The target is a DUF192 domain-containing protein from an Alphaproteobacteria bacterium.

Target sequence: MMKLMLPLYLVFAGCGEAADAPQTLPERVVQVGTTQVTAQTADDTDERAKGLMFVKRMPADEGMLFVWPEAEERSFWMRNTFIPLDLLYVSRGKVVSIIEGAKPHDETGLPSGKPADMVLEMNAGWVKAHGIRIGDTVTLK

Starting nanobody, numbered sequentially rather than by an antibody scheme: DVQLQESGGGLVQAGGSLRLSCAASGSLSDFNAVGWWRQAPGKEREFVARITDSGDIKLADSVKGRFTISIDSAENTLALQMNRLKPEDTAVYYCFAFTERLYWGQGTQVTVSS

Predicted structure:
Amino acid sequence: MMKLMLPLYLVFAGCGEAADAPQTLPERVVQVGTTQVTAQTADDTDERAKGLMFVKRMPADEGMLFVWPEAEERSFWMRNTFIPLDLLYVSRGKVVSIIEGAKPHDETGLPSGKPADMVLEMNAGWVKAHGIRIGDTVTLK
Amino acid sequence: DVQLQESGGGLVQAGGSLRLSCAASGSLSDFNAVGWWRQAPGKEREFVARITDSGDIKLADSVKGRFTISIDSAENTLALQMNRLKPEDTAVYYCFAFTERLYWGQGTQVTVSS
């Protein structure tokens, strides 16, 4: 009984993101008042839980949009988040709460204070630079 | 849907102690963080203490050294041991838990008399 021994050369291309690496998500254009930004959109539980974790640098006009089908009171945190962020809590197309300058690595919860069906995260300072205020309209393009 | 229920509030003299408990309808180990906020009359709700899913504990500066937060995994309860209570600790104490949703209990009144 003769066994054919063929050397197997397997080339495995590593696919997918490492657990400790930034995610890449589909982008959408978001208009906040008169300002437009480009936001990666997190619309499922795993994407929203990871958020901007492990991001070391983000362009000034880019961010992340978190989307839910229903408005609920939210609490975000800065676990594994290396850059300081501004957070806009949004309900039914309006900014209802703003947190400016959330600190990197701070795992103290950041309550929305009101129900929100979207959250927009931008680099810290963005809200002030563009005069963003509670009540501003948020539209997805 | 998660329900949180506080117990253990009441009236205590300054210098005394109270232990608050929070029971959850879901497993406390399933949340990113669980903890306590409080609201004194005429004031905004303020952070007291929390435990994360990695076991990291944070206490507000105003309660460090006096309050201890813990989880009893066997009974699925969150506890706040409050020692050396001051009249300034008088507030409604709220249990909270969050993942991407934030859940609050109904609150339990703590009144510290001088």

Every structure and every effect on binding described here is computed, not measured.

What happens when F98K puts a lysine into the binder's CDR3 loop?

Prediction: The mutant is a far poorer predicted binder than the starting design, which remains the baseline. F98 rests against the target's S75, W77 and G109, whereas with K98 the model cannot place the binder reliably. A flexible, charged chain is probably a poor substitute for a flat ring beside a tryptophan.

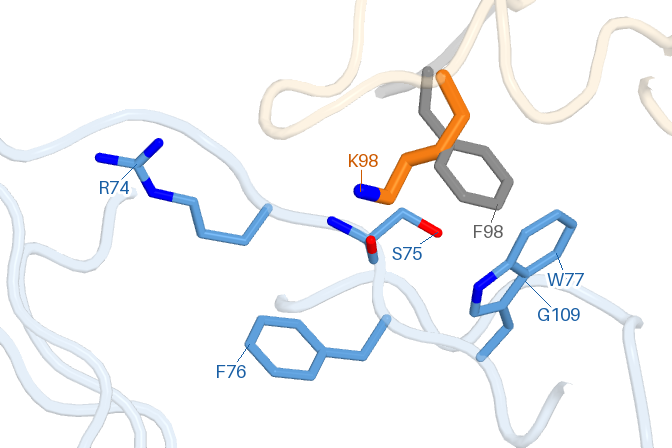
F98K is overlaid on the baseline pose, with the old side chain gray, the new one orange, and target residues including S75, W77 and G109 blue. The close-ups each come from a single predicted structure, whose polar contacts are dashed; the discussion ignores those that don't recur across predictions.

How does isoleucine fare at the same position, in F98I?

Prediction: This mutant is much less likely to bind, by the model. No dependable binding arrangement emerges to replace the ring's contacts. Isoleucine is nonpolar too, so hydrophobicity alone seems insufficient here.

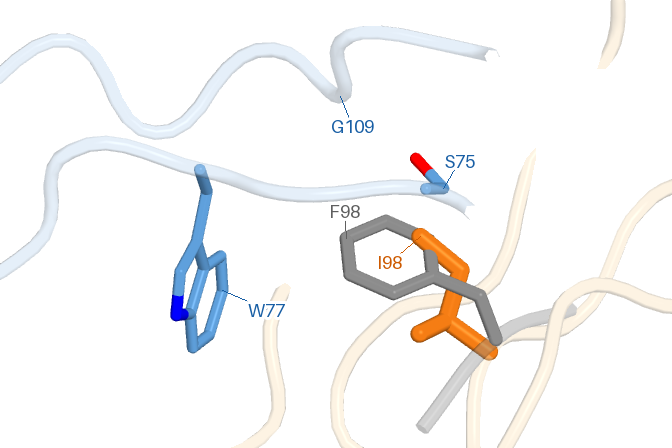
F98I is overlaid on the baseline pose beside target S75, W77 and G109.

Further along CDR3, what does L102W do?

Prediction: It gives a far poorer predicted binder. L102 makes a backbone-to-backbone hydrogen bond with target E73 and nestles against E73, R74, S75 and P111. With tryptophan the binder's placement becomes uncertain, perhaps because the double ring is too bulky to let the backbones meet.

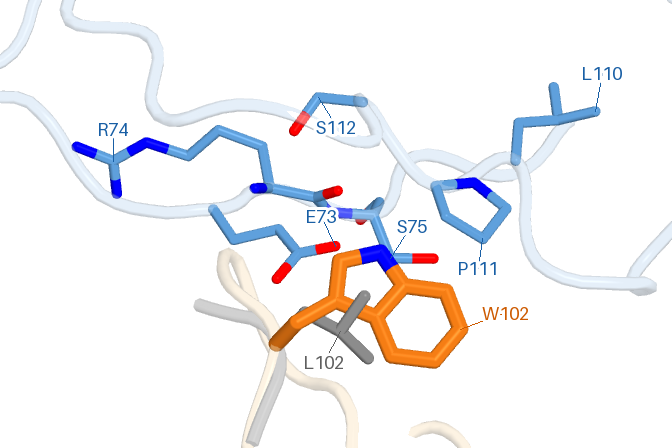
L102W is superimposed on the baseline pose near target E73, R74, S75 and P111.

And what of lysine there, in L102K?

Prediction: By the model, binding becomes far less likely. The leucine's contacts give way to no well-defined complex. A long, charged side chain may be hard to accommodate near the target's R74 and P111.

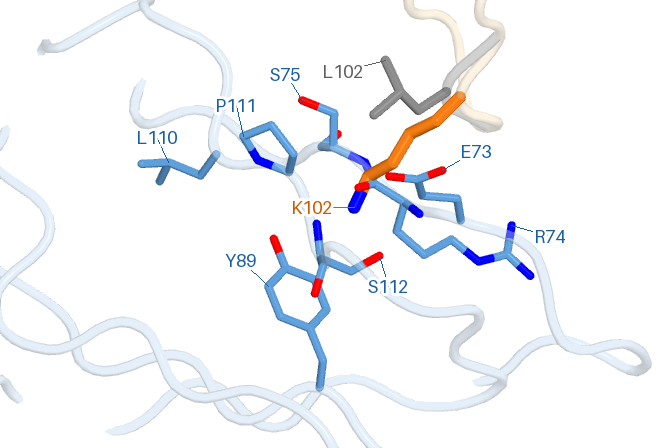
L102K is superimposed on the baseline pose near target E73, R74, S75 and P111.

What follows when L102I exchanges leucine for its isomer?

Prediction: The mutant is a far better predicted binder and becomes the baseline. I102 keeps the hydrogen bond to target E73 and the same four neighbours. The binder shifts, however, and its E100 gains a backbone-to-backbone hydrogen bond with target S75. Isoleucine branches nearer the backbone and favors an extended chain, which may help CDR3 lie along this target loop.

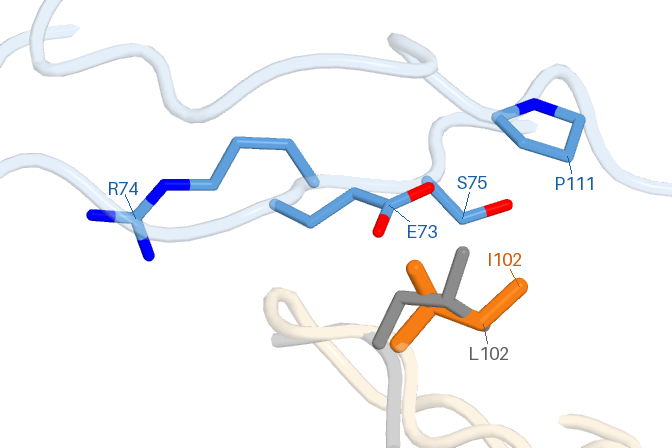
L102I is shown with target E73, R74, S75 and P111.

With I102 in place, how does the larger ring of F98W do?

Prediction: It leaves the design much less likely to bind, by the model. W98 retains contact with target S75, W77 and G109 and adds F76. Elsewhere, binder K58 loses its salt bridge to target D106 and its hydrogen bond to T108, and binder W104 comes off target P111. The extra bulk seems to gain a local contact by disturbing the wider interface.

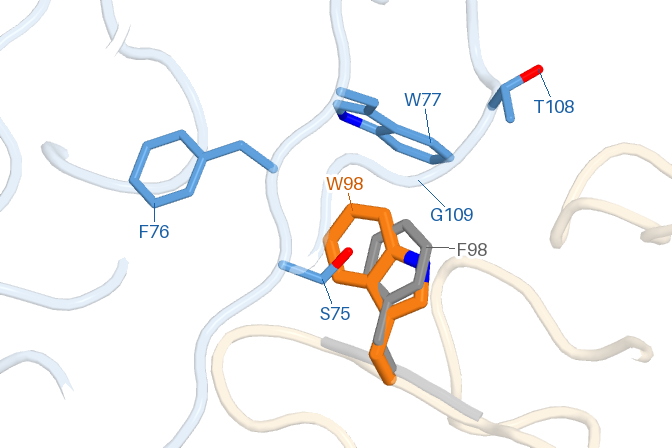
F98W is shown with target S75, F76, W77 and G109.

In CDR1, what is the effect of lengthening an acidic side chain with D30E?

Prediction: The mutant is about as good a predicted binder as the baseline, and the swap is not kept. Neither residue makes a consistent contact with the target, so the extra carbon probably has little to act on.

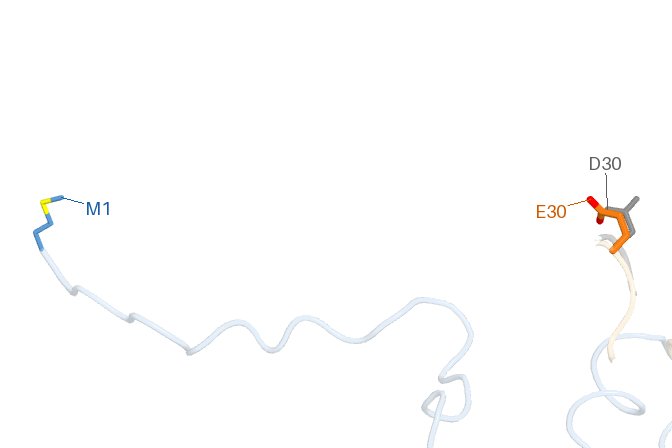
D30E is shown with target M1.

Back in CDR3, what does F98L bring?

Prediction: A far poorer predicted binder results. The nanobody docks differently, with L98 only grazing target T24, instead of covering S75, W77 and G109. This suggests that the phenyl ring helps set the orientation of the whole binder.

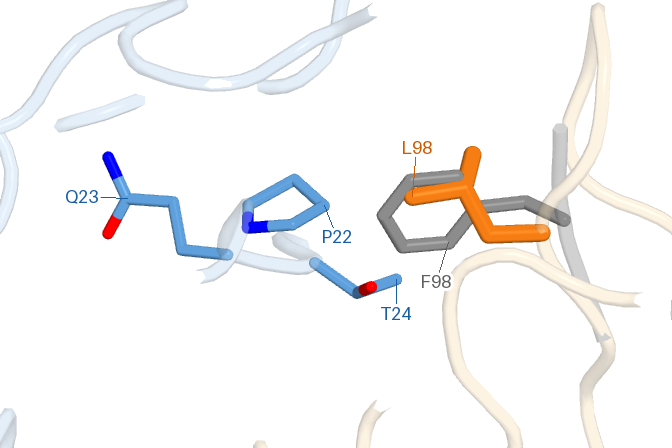
F98L is shown near target P22, Q23 and T24, with the old binder overlaid on the new pose.

How does the neighbouring CDR3 swap T99N turn out?

Prediction: This mutant is more likely to bind, by the model, and N99 joins I102 in the baseline. Threonine and asparagine are both small and polar, and each only brushes target S75. The contacts do not explain the gain.

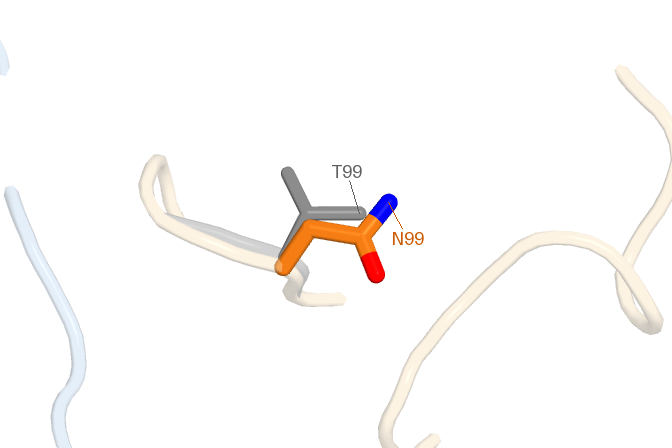
T99N is shown with no target residue near enough to draw.

What if E100F replaces a CDR3 acid with an aromatic ring?

Prediction: The result is a poorer predicted binder, so E100 stays. The glutamate forms a salt bridge with target R48 and both touches and hydrogen-bonds to W68. Phenylalanine keeps the backbone bond to target S75 and lies against R48, A49, W68 and F76. That packing apparently does not repay the loss of two polar side-chain interactions.

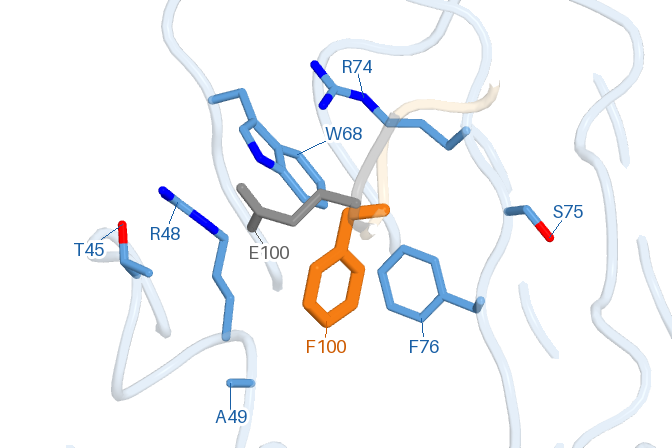
E100F is shown with target R48, A49, W68, S75 and F76.

What comes of trimming a CDR3 side chain to a methyl group, in I102A?

Prediction: The model finds this mutant more likely to bind, and the baseline now carries N99 and A102. Alanine keeps the backbone bond to target E73 and contact with E73 and R74, but no longer reaches S75 or P111. Binder F96 now meets P111, while binder R50 and K58 lose their hydrogen bonds to the target's E107 backbone and T108, respectively. These mixed changes do not clearly explain the gain, though position 102 may depend more on backbone pairing than on side-chain bulk.

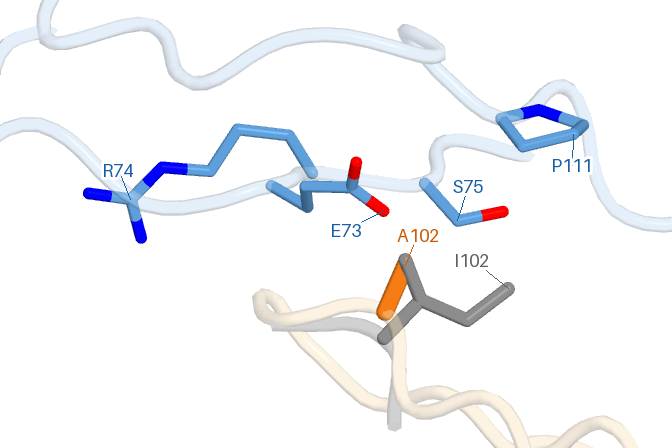
I102A is shown with target E73, R74, S75 and P111.

In CDR2, what does removing a side chain with S54G do?

Prediction: Predicted binding is essentially unchanged, and the baseline keeps S54. The serine lightly touches target R79 and E107, and glycine just skims R79. Such marginal contacts probably contribute little.

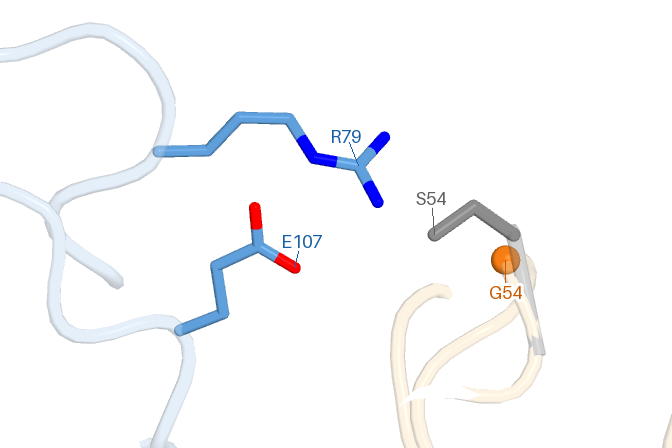
S54G is shown with target R79 and E107.

How does CDR1 respond when N32V trades an amide for a nonpolar branch?

Prediction: The mutant is far less likely to bind, by the model. N32 lies against target W77, but V32 meets target A60 in a different binding arrangement. Asparagine's flat, polar end may suit W77 or support the shape of CDR1 in a way that valine cannot.

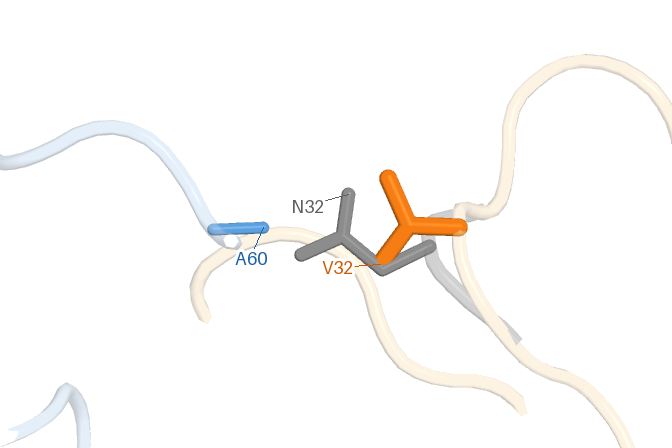
N32V is shown near target A60, with the old binder overlaid on the new pose.

What does F98L do now that the baseline has N99 and A102?

Prediction: It again makes a far poorer predicted binder. Without the ring against target S75, W77 and G109, the model settles on no convincing complex. The nearby swaps do not appear to have eased the need for F98.

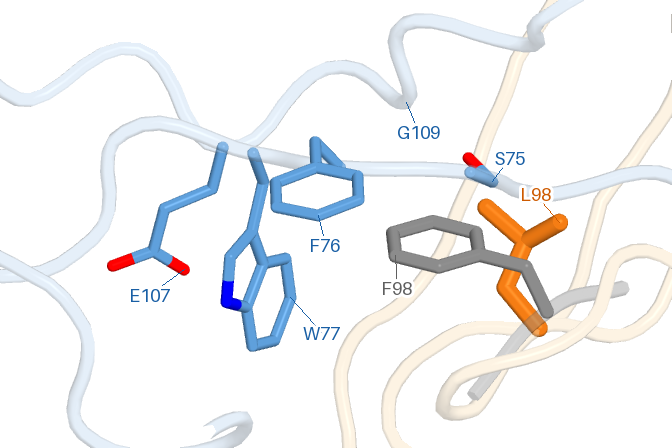
F98L is shown with target S75, W77, E107 and G109.

And how does F98I fare on this same baseline?

Prediction: Binding is much less likely, by the model. As in the starting design, the binder has no reliable placement once the ring is gone. A branched aliphatic chain presumably cannot supply the broad face that phenylalanine offers the target.

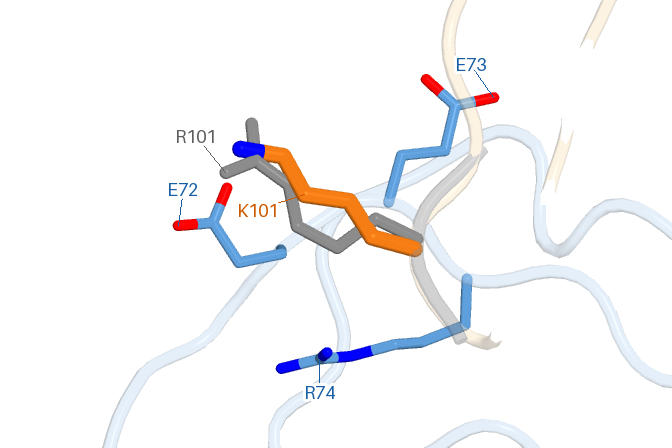
F98I is shown with target S75, W77, E107 and G109.

What happens when R101K exchanges one positive CDR3 residue for another?

Prediction: The mutant is neither a better nor a poorer predicted binder to any clear degree, and R101 is retained. Both side chains lie against target E72 and form a salt bridge with it, so either seems able to supply the charge.

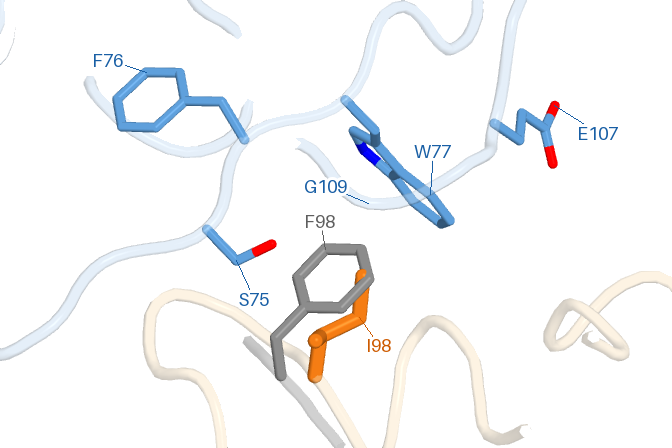
R101K is shown with target E72, E73 and R74.

What is the effect of adding a hydroxyl to the CDR3 ring, in F98Y?

Prediction: This is a far poorer predicted binder, and F98 stays. Tyrosine preserves the contacts with target S75, W77 and G109 and adds hydrogen bonds to the backbone of E107 and G109, so the contacts do not account for the drop. Burying the hydroxyl may cost more than those bonds return.

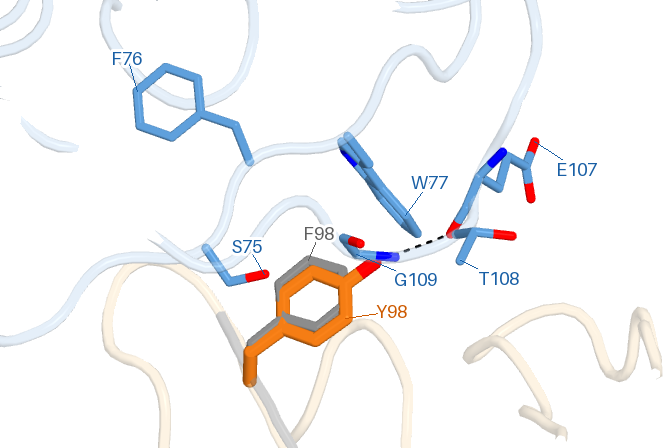
F98Y is shown with target S75, W77, E107 and G109.

The best design overall carries T99N and L102A, the latter reached by way of isoleucine. It is a far better predicted binder than the start, and its interface is modelled with confidence.

Final sequence: DVQLQESGGGLVQAGGSLRLSCAASGSLSDFNAVGWWRQAPGKEREFVARITDSGDIKLADSVKGRFTISIDSAENTLALQMNRLKPEDTAVYYCFAFNERAYWGQGTQVTVSS

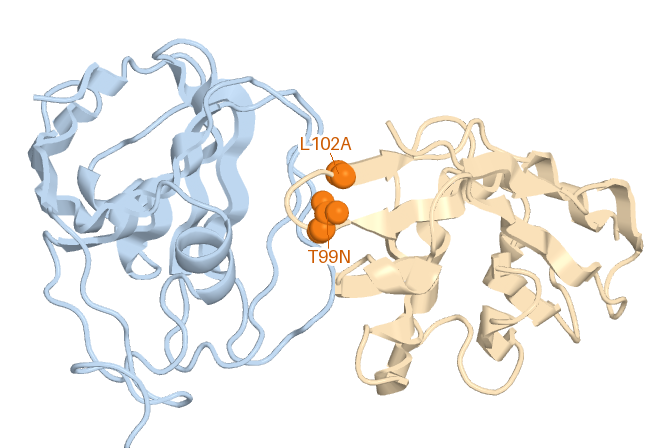
The final complex is shown with the target pale blue, the binder pale orange, and the side chains changed by T99N and L102A as orange spheres.

The predictions favor a binder whose CDR3 runs along target residues E72 to W77, with backbone hydrogen bonds from binder positions 100 and 102 to target S75 and E73. Binder position 98 is best left as phenylalanine, since lysine, isoleucine, leucine, tryptophan and even tyrosine all fare far worse. Position 102 favors a compact, uncharged side chain, with alanine ahead of isoleucine and isoleucine ahead of leucine, while tryptophan and lysine are best avoided. Asparagine is preferred to threonine at 99, for reasons that remain unclear.

Around this core, the predictions favor glutamate over phenylalanine at 100, facing target R48 and W68, and accept arginine or lysine at 101, facing target E72. At 32, beside target W77, they strongly prefer asparagine to valine. Binder D53 and K58 form salt bridges with target R79 and D106, and binder W37, F96 and W104 gather around target P111, although no mutant tests these positions. Small swaps at the peripheral positions 30 and 54 make little predicted difference.